The target is a putative 2-hydroxyacid dehydrogenase from bacteria.

Target sequence: MKIIANYGAGFNNIDVAAASARKIPVTNTPLVSTNATADLTWGLILAISRRIVEGDKNTRAGKFTGWAPLYHLGVEVTGKTLGIIGMGNIGKAVARRAKGFEMPIIYYSRTRLSPEEEKELNAEYRELDAVIRDADFLTFHLSYHPSLRHMIGAKELASMKKTAFLINAARGPLVDEQALLEALRNKTIAGAGLDVYEFEPAVTKGLEELDNVVLCPHLGNATIETRDQMADIAARNIVNVLKGERPISCVNPQIYE

Starting minibinder sequence: MPVIDAEINLDEDYSDDDLRDIAREIKRYIREYIFEDLGLDLDGDDYEMRLRLKQPNGDVHDF

Folding the sequences together gives this model.
Amino acid sequence: MKIIANYGAGFNNIDVAAASARKIPVTNTPLVSTNATADLTWGLILAISRRIVEGDKNTRAGKFTGWAPLYHLGVEVTGKTLGIIGMGNIGKAVARRAKGFEMPIIYYSRTRLSPEEEKELNAEYRELDAVIRDADFLTFHLSYHPSLRHMIGAKELASMKKTAFLINAARGPLVDEQALLEALRNKTIAGAGLDVYEFEPAVTKGLEELDNVVLCPHLGNATIETRDQMADIAARNIVNVLKGERPISCVNPQIYE
Amino acid sequence: MPVIDAEINLDEDYSDDDLRDIAREIKRYIREYIFEDLGLDLDGDDYEMRLRLKQPNGDVHDF
């Protein structure tokens, strides 16, 4: 028996219609990366706000010469406004973590959360432009499609607070990366934390020279736990289909009607 | 002899070492669940397993 499984939540790389016409189940591993990506997002926020990567590099290079009260100042996250663009599973997981940091949350998403969910997350809905303008830390948790390409360009970067940080662990093309380079170089915004890039594996030349950016190599779901869960769910789906049972996570359930 | 023949579409392009690890993990869970649920044992030659890992770039790797 043949089954088509995904290793990952997405299924854009599968012709689901062709599989469905042949009554072949197509499965995925939804929700597996939610915690890993939310944790990495907070890792980037903390690393850029407290200049952790810069501090690590300088200490290893022998540039730590002793304690001083004004040496290597960062900014606190406590009391700062977290702006979330996209409030799906990952966006909500990021929002839940913000409670521990006592950060007020403003958010934009295509579908507004219920009043109950907003109260639970302590999150306030705003229009997209207002989230970009008013955030101290701006983070993206959107599904990508081509109409969102460069939703953050030079105009949007210029509208952010000069003291704000941009965090991208979603998709590189959401941000005009050349415009981001110029904004970081000119201190139009204070800094950025990046896990994704517009032309992966290429990183826009010049970013690597800046101290006000943290650069990670697409680690959003790269954890031992997430990889194990992806394999486990893929295997269970395969075995369920072989047993003549409906898989746990079928993306074309209409074949069973 | 039953044959497990699964095509697994990957979300990213992985190194050869990562592909081996992914296939090994998936096969390990399949063996456990097949034994638990059906009493079949790979070491007893009760079934054959073939995994085909397909990368977004179109490359295909059989395990």

Every structure and change in binding described here is a computed prediction, not a measurement.

## Variant 1: Positions 10 and 33

Problem: If the binder's Leu10Phe/Tyr33Arg variant were made, would it be expected to lose grip on the target?

Solution: Yes, its predicted grip loosens, so the starting design remains the parent, the best design so far. Binder Leu10 rests on target Tyr7, while binder Tyr33 hydrogen-bonds to target Asp232 and covers Ala235, Arg236 and Val239. Arginine may be repelled by target Arg236, but the variant has no reliable pose to confirm this.

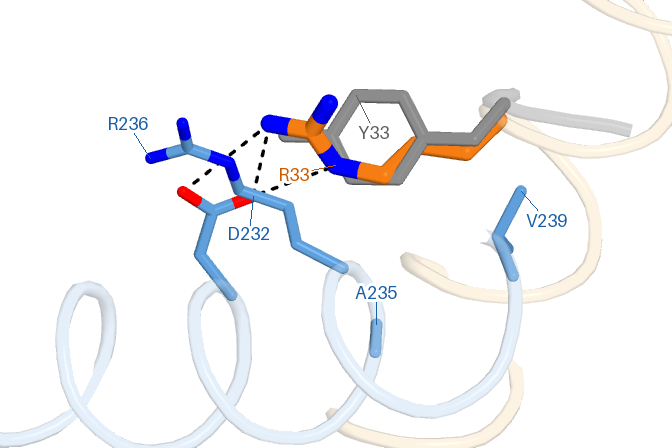
Tyr33Arg beside target Asp232, Ala235, Arg236 and Val239, with the old side chain gray, the new one orange and target residues blue. In every panel, a dashed line is a polar contact in that particular model; a bond that most other predictions lack is treated as absent in the text.

## Variant 2: Positions 4 and 29

Problem: Classify the predicted effect of Ile4Ser/Tyr29Leu on affinity: enhancing, neutral or detrimental?

Solution: Roughly neutral, and the parent stays. Binder Ser4 only grazes target Leu242, where isoleucine packed. In the binder's helix, Leu29 keeps target Ala231 and Ala235 but gives up tyrosine's hydrogen bond to Asp228. A new hydrogen bond from binder Tyr14 to target Arg227 may help compensate.

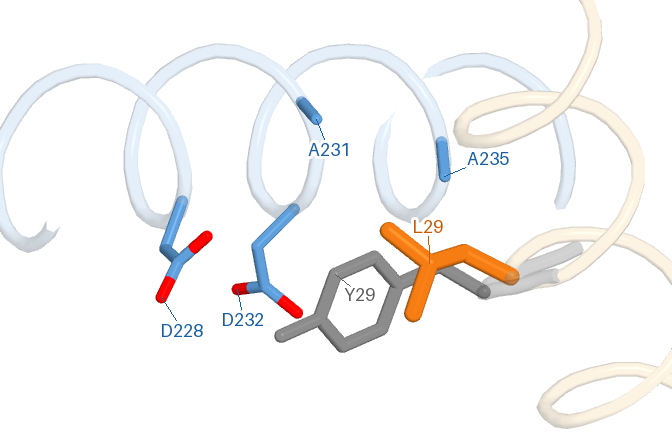
Tyr29Leu with target Asp228, Ala231, Asp232 and Ala235.

## Variant 3: Positions 9, 11, 33 and 34

Problem: What is the expected binding outcome of Asn9Tyr/Asp11Leu/Tyr33Glu/Ile34Phe?

Solution: Probably greatly diminished binding. The parent's Asn9 and Asp11 pair with the backbone of a target strand, and its Tyr33 and Ile34 lean on target Val239. The mutations may disturb both patches, though no dependable pose emerges.

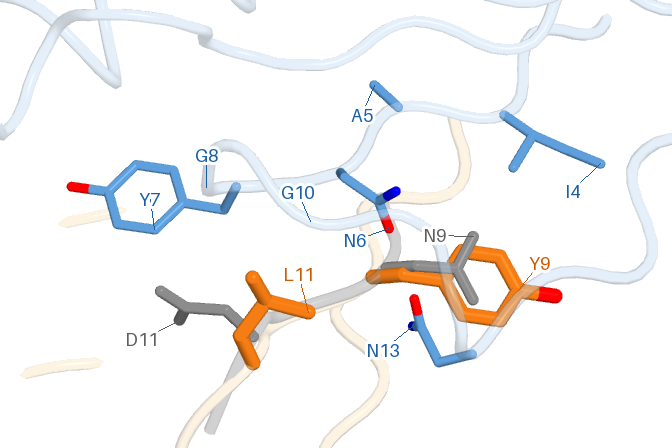
Asn9Tyr/Asp11Leu with target Ala5, Asn6, Tyr7, Gly8 and Asn13.

## Variant 4: Positions 4, 5, 25 and 29

Problem: Would Ile4Val/Asp5Leu/Glu25His/Tyr29Gly be predicted to lose grip on the target?

Solution: Yes, its predicted grip loosens sharply, and its placement is uncertain. Glycine at binder position 29 removes a ring that spanned target Asp228, Ala231, Asp232 and Ala235. It also tends to destabilize helices, making it a plausible but unproven culprit.

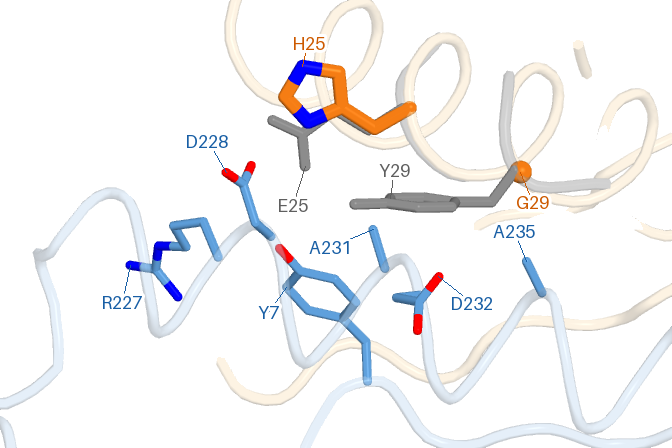
Tyr29Gly/Glu25His with target Arg227, Asp228, Ala231 and Asp232.

## Variant 5: Positions 6, 7, 11 and 28

Problem: Is the computed effect of Ala6Asp/Glu7Val/Asp11Tyr/Arg28Leu on affinity enhancing, neutral or detrimental?

Solution: Detrimental. Binder Asp6 abandons alanine's contact with target Ile238 for Ile3. Binder Val7 and Tyr11 lose backbone hydrogen bonds to target Ile3 and Tyr7, respectively, and salt bridges to target Lys2 and Asp228 disappear. New hydrogen bonds from binder Asn9 apparently cannot cover these losses.

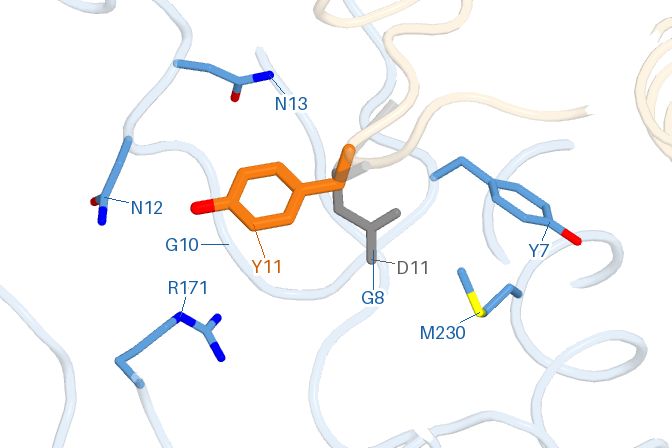
Asp11Tyr with target Tyr7, Gly8, Gly10 and Asn13.

## Variant 6: Positions 25 and 29

Problem: What binding outcome should we expect from Glu25Gln/Tyr29Lys?

Solution: Probably improved binding, and this becomes the parent. Binder Glu25 held a negative charge near target Asp228, whereas neutral Gln25 hydrogen-bonds to it and touches Ala231. Binder Lys29 replaces tyrosine's hydrogen bond with salt bridges to target Asp228 and Asp232. Although binder Arg28 loses its own bridge, the pair seems a better match for this acidic stretch of helix.

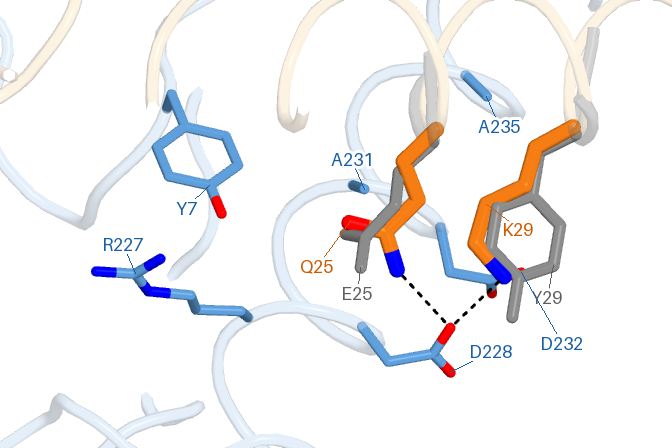
Tyr29Lys/Glu25Gln with target Asp228, Ala231 and Asp232.

## Variant 7: Positions 18, 25, 26 and 37

Problem: If Asp18Ala/Gln25Leu/Ile26Tyr/Asp37Tyr were made, would its modelled grip loosen?

Solution: Yes, by a wide margin. Binder Leu25 cannot hydrogen-bond to target Asp228, and binder Tyr37 forfeits salt bridges to target Arg236 and Lys243. The bulkier binder Tyr26 reaches target Tyr7, Met230 and Ala234, but added packing seems a poor trade for those polar contacts. Binder position 18 has no lasting contact either way.

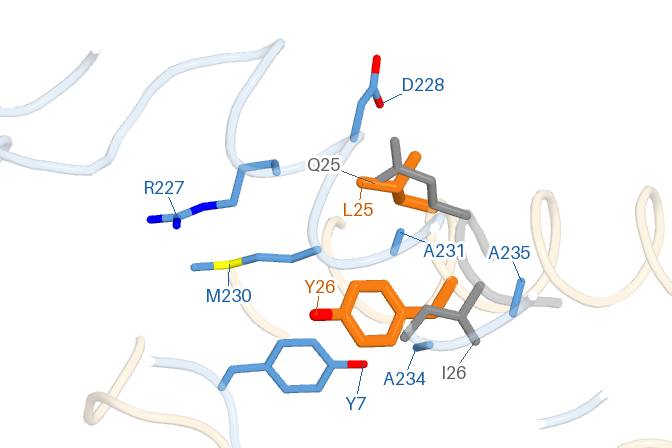
Ile26Tyr/Gln25Leu with target Tyr7, Arg227, Asp228, Met230 and Ala231.

## Variant 8: Positions 7, 12, 25 and 33

Problem: Classify Glu7Trp/Glu12Leu/Gln25Glu/Tyr33Asn by predicted affinity: enhancing, neutral or detrimental?

Solution: Strongly detrimental. Binder Glu25 again puts a like charge beside target Asp228, and binder Asn33 keeps only target Val239 among tyrosine's partners. Binder Lys29 also loses its bridge to target Asp232. These changes probably outweigh new packing by binder Trp7 and Leu12 against target Ile4 and His218.

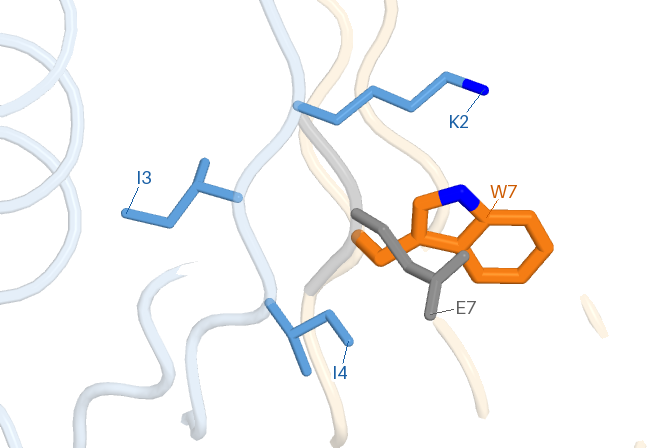
Glu7Trp with target Lys2, Ile3 and Ile4.

## Variant 9: Positions 4, 9, 10 and 11

Problem: What is the expected binding outcome of Ile4Val/Asn9Ser/Leu10Phe/Asp11Glu?

Solution: Probably improved binding, and all four mutations carry forward. Binder Ser9 preserves the strand pairing and adds a hydrogen bond to target Asn13. Binder Phe10 offers an aromatic partner to target Tyr7, while binder Val4 still meets target Leu242. Binder Glu11 shifts to target Gly10, losing the backbone bond to Tyr7. The serine and phenylalanine may be helping, but neither is tested alone.

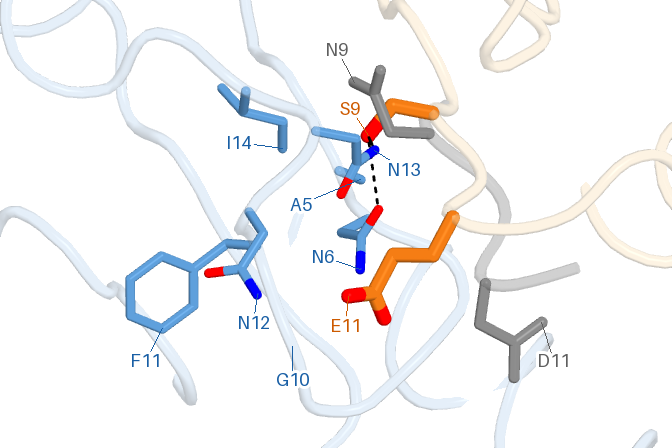
Asn9Ser/Asp11Glu with target Ala5, Gly10, Asn13 and Ile14.

## Variant 10: Positions 2, 10, 37 and 38

Problem: Would Pro2Leu/Phe10Leu/Asp37Glu/Leu38Ile be expected to lose grip?

Solution: Yes, its predicted grip loosens. Binder Glu37 keeps the salt bridge to target Lys243 but misses Arg236, suggesting that length matters as well as charge. Binder Leu10 and Ile38 retain their positions' partners, and binder Leu2 takes over target Leu242 from binder Val4.

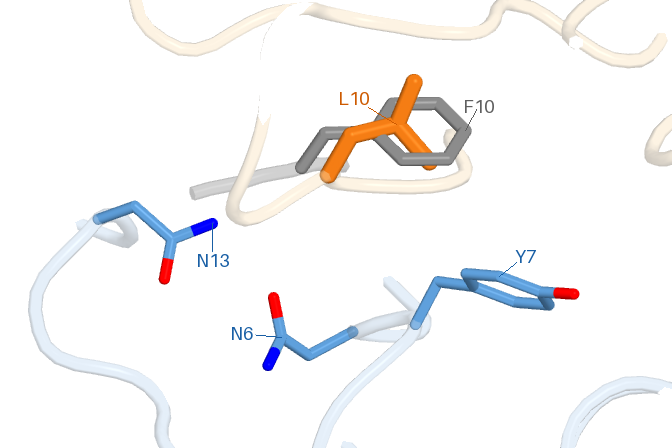
Phe10Leu with target Asn6, Tyr7 and Asn13.

## Variant 11: Positions 3, 12, 49 and 53

Problem: Is Val3Ile/Glu12Phe/Met49Glu/Leu53Phe enhancing, neutral or detrimental for computed affinity?

Solution: Enhancing, and it becomes the parent. Binder Ile3, like valine, only brushes target Met1 and Leu242, and the other three positions make no stable contact, so their own contacts do not explain the gain. The effect may be indirect: binder Ile8 settles against target Ile238, and binder Glu11 gains hydrogen bonds to the backbone of target Tyr7 and Ala9.

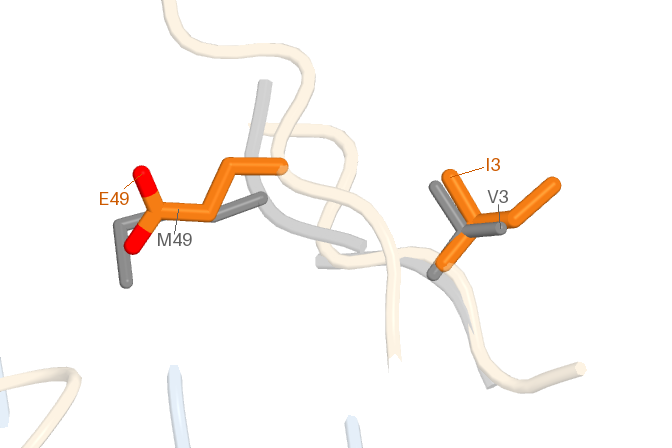
Val3Ile/Met49Glu, with no target residue near enough to draw.

## Variant 12: Positions 5, 7, 10 and 30

Problem: What is Asp5Glu/Glu7Asp/Phe10Leu/Ile30Val expected to do to binding?

Solution: Probably diminish it greatly. Binder Glu5 loses aspartate's packing against target Lys2 and its backbone bond to Ile3. The other mutated positions keep their partners, but binder Glu11 releases target Tyr7 and Ala9. Together, these conservative swaps may loosen the strand at both ends.

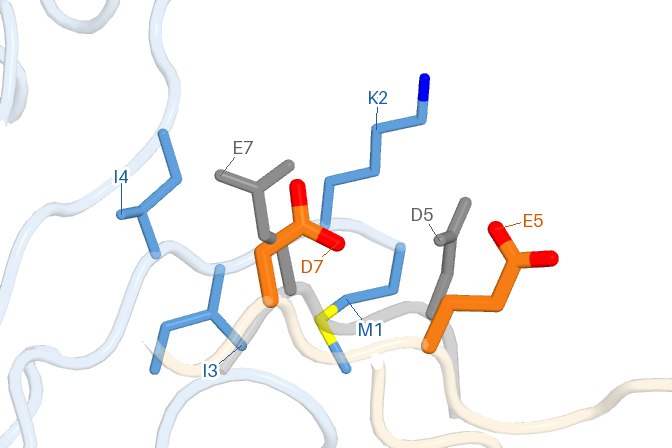
Glu7Asp/Asp5Glu with target Met1, Lys2, Ile3 and Ile4.

## Variant 13: Positions 10, 29, 30 and 33

Problem: If Phe10Trp/Lys29Glu/Ile30Lys/Tyr33Glu were made, would it be predicted to lose grip?

Solution: Yes, its predicted grip is far looser, with no convincing pose. In the parent's arrangement, binder Glu29 and Glu33 would face the acidic patch of target Asp228 and Asp232. Binder Lys30 would bring a charge to nonpolar target Ala235 and Ile238. Repulsion and charge burial are likely costs.

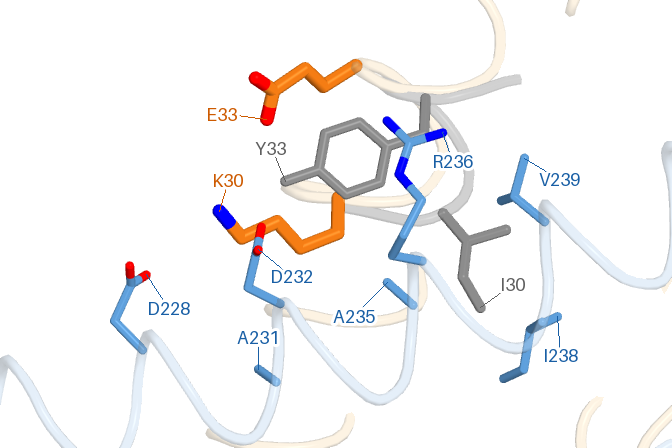
Ile30Lys/Tyr33Glu laid onto the parent's pose, with target Asp232, Ala235, Arg236 and Ile238.

## Variant 14: Positions 2, 3, 10 and 26

Problem: Classify the predicted effect of Pro2Gln/Ile3Ser/Phe10Ile/Ile26Lys on affinity: enhancing, neutral or detrimental?

Solution: Strongly detrimental. The parent's Phe10 and Ile26 both lie against target Tyr7, with the latter also touching target Ala231. Removing a ring and introducing a charge could spoil this hydrophobic cluster, although the variant cannot be placed reliably.

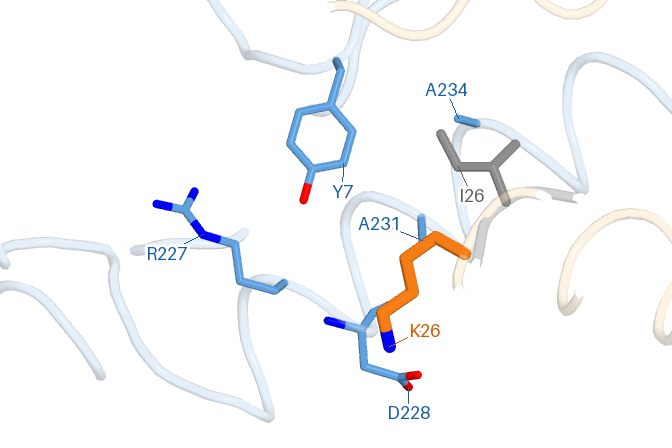
Ile26Lys laid onto the parent's pose, with target Tyr7, Arg227, Ala231 and Ala234.

## Variant 15: Positions 8, 29, 30 and 33

Problem: What is the expected binding outcome of Ile8Val/Lys29Ser/Ile30Ala/Tyr33Phe?

Solution: Probably diminished binding. Binder Ser29 trades lysine's salt bridges for a hydrogen bond to target Asp232, and binder Val8 and Ala30 scarcely reach the target. Binder Phe33 keeps the ring's packing but lacks the hydroxyl for bonding to target Asp232. Every side chain shrinks, and the losses plausibly add up.

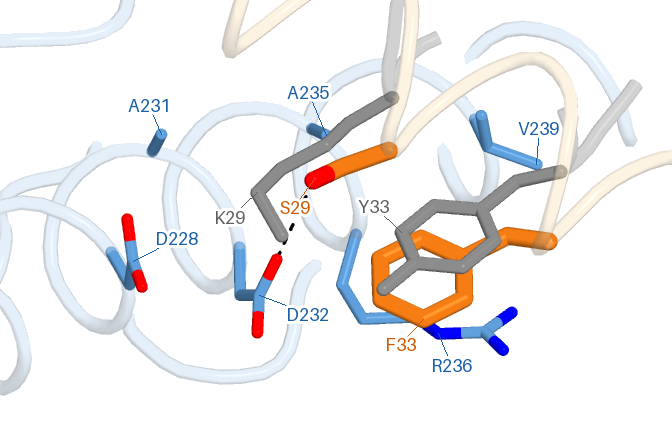
Tyr33Phe/Lys29Ser with target Asp228, Asp232, Arg236 and Val239.

## Variant 16: Positions 3 and 6

Problem: Would Ile3Met/Ala6Arg be expected to lose grip on the target?

Solution: Yes, its computed grip loosens severely. Binder Arg6 touches target Ile238 and Leu242, but binder Val4 and Ile8 lose their hold on that patch, and binder Glu11 loses its backbone bond to target Tyr7. Because binder position 3 had little contact to lose, the likelier cause is a long, charged residue crowding alanine's hydrophobic site.

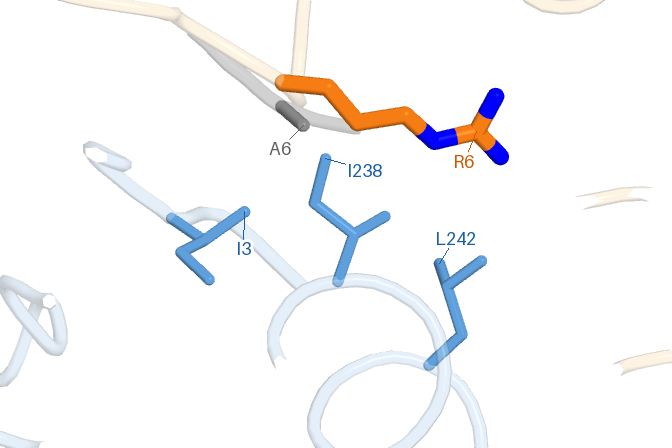
Ala6Arg with target Ile3, Ile238 and Leu242.

## Variant 17: Positions 5, 11, 14 and 30

Problem: Is the modelled effect of Asp5His/Glu11Asp/Tyr14Ser/Ile30Leu on affinity enhancing, neutral or detrimental?

Solution: Strongly detrimental. Binder Asp11 loses glutamate's hydrogen bonds to target Tyr7, Ala9 and Gly10. Binder Ser14 lacks the ring that met target Tyr7, and binder Ile26 lets go of that residue too. Since binder His5 and Leu30 preserve the old contacts, the damage probably centers on target Tyr7 and the adjoining loop.

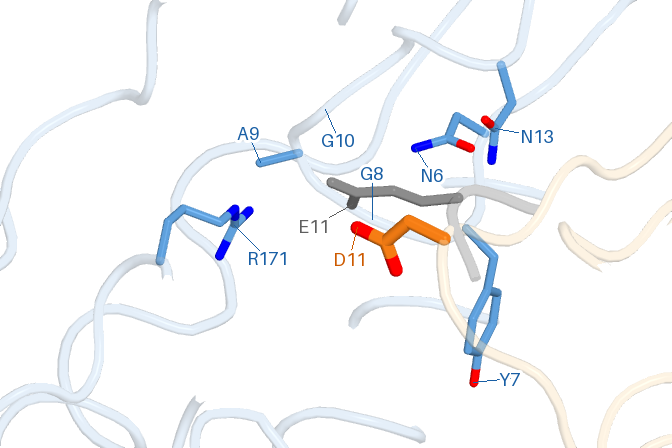
Glu11Asp with target Tyr7, Gly8, Ala9 and Gly10.

## Variant 18: Positions 8 and 11

Problem: What binding outcome should we expect from Ile8Val/Glu11Ser?

Solution: Probably about unchanged binding, so the parent stays. Binder Val8 largely withdraws from target Ile238. Binder Ser11 keeps hydrogen bonds to the backbone of target Tyr7 and Gly10 and adds one to Asn6, suggesting that a small polar residue can also serve this loop.

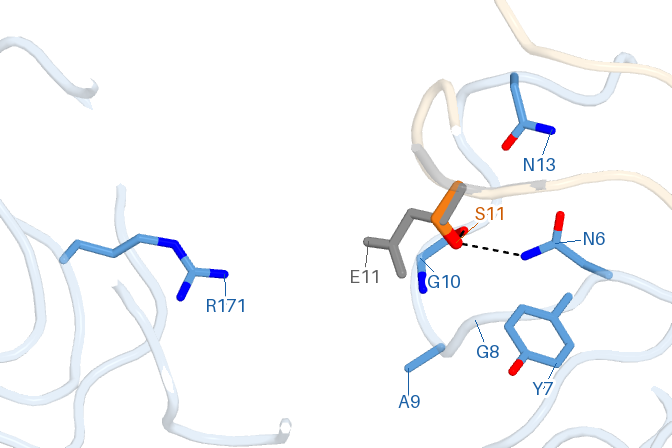
Glu11Ser with target Asn6, Tyr7 and Gly10.

## What the target wants

The best design is variant 11, which is predicted to bind far better than the start. It combines Glu25Gln/Tyr29Lys, Ile4Val/Asn9Ser/Leu10Phe/Asp11Glu and Val3Ile/Glu12Phe/Met49Glu/Leu53Phe.

Final sequence: MPIVDAEISFEFDYSDDDLRDIARQIKRKIREYIFEDLGLDLDGDDYEERLRFKQPNGDVHDF

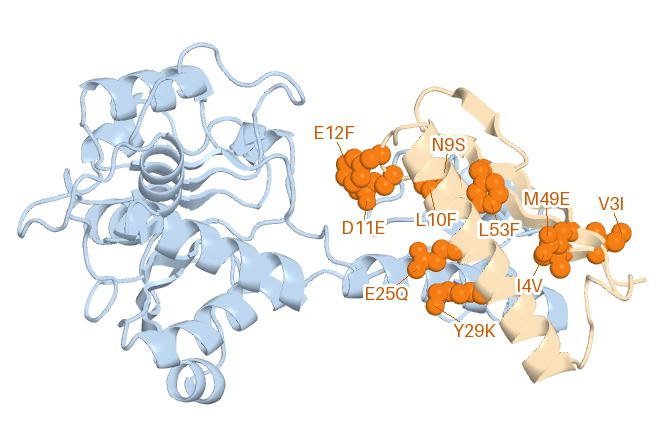
The final complex, with the target pale blue, the binder pale orange and side chains that differ from the start as orange spheres.

The predictions favor a binder that pairs one strand with the target's strand and lays a helix along the target's helix. Mutations always come in groups here, so preferences at single positions are inferences.

Binder positions 5, 7, 9 and 11 supply backbone hydrogen bonds to target Ile3, Ala5 and Tyr7, with serine at 9 and glutamate or serine at 11 reaching the neighboring loop. Binder positions 4, 6 and 8 suit nonpolar side chains facing target Leu242 and Ile238, with 6 kept small. Binder Phe10, Tyr14, Ile22 and Ile26 give target Tyr7 aromatic and aliphatic partners.

Along the helix, the favored chemistry follows the target's surface. Neutral, polar Gln25 and positive Lys29 on the binder meet the acidic patch of target Asp228 and Asp232. Binder Ile30, Tyr33 and Ile34 cover the hydrophobic middle, with the tyrosine also bonding to target Asp232. Negative binder Asp37 then meets target Arg236 and Lys243.

The predictions argue against acidic residues at binder positions 25 and 29, charges at 6, 26, 30 and 33, and mutations that strip the packing from around target Tyr7.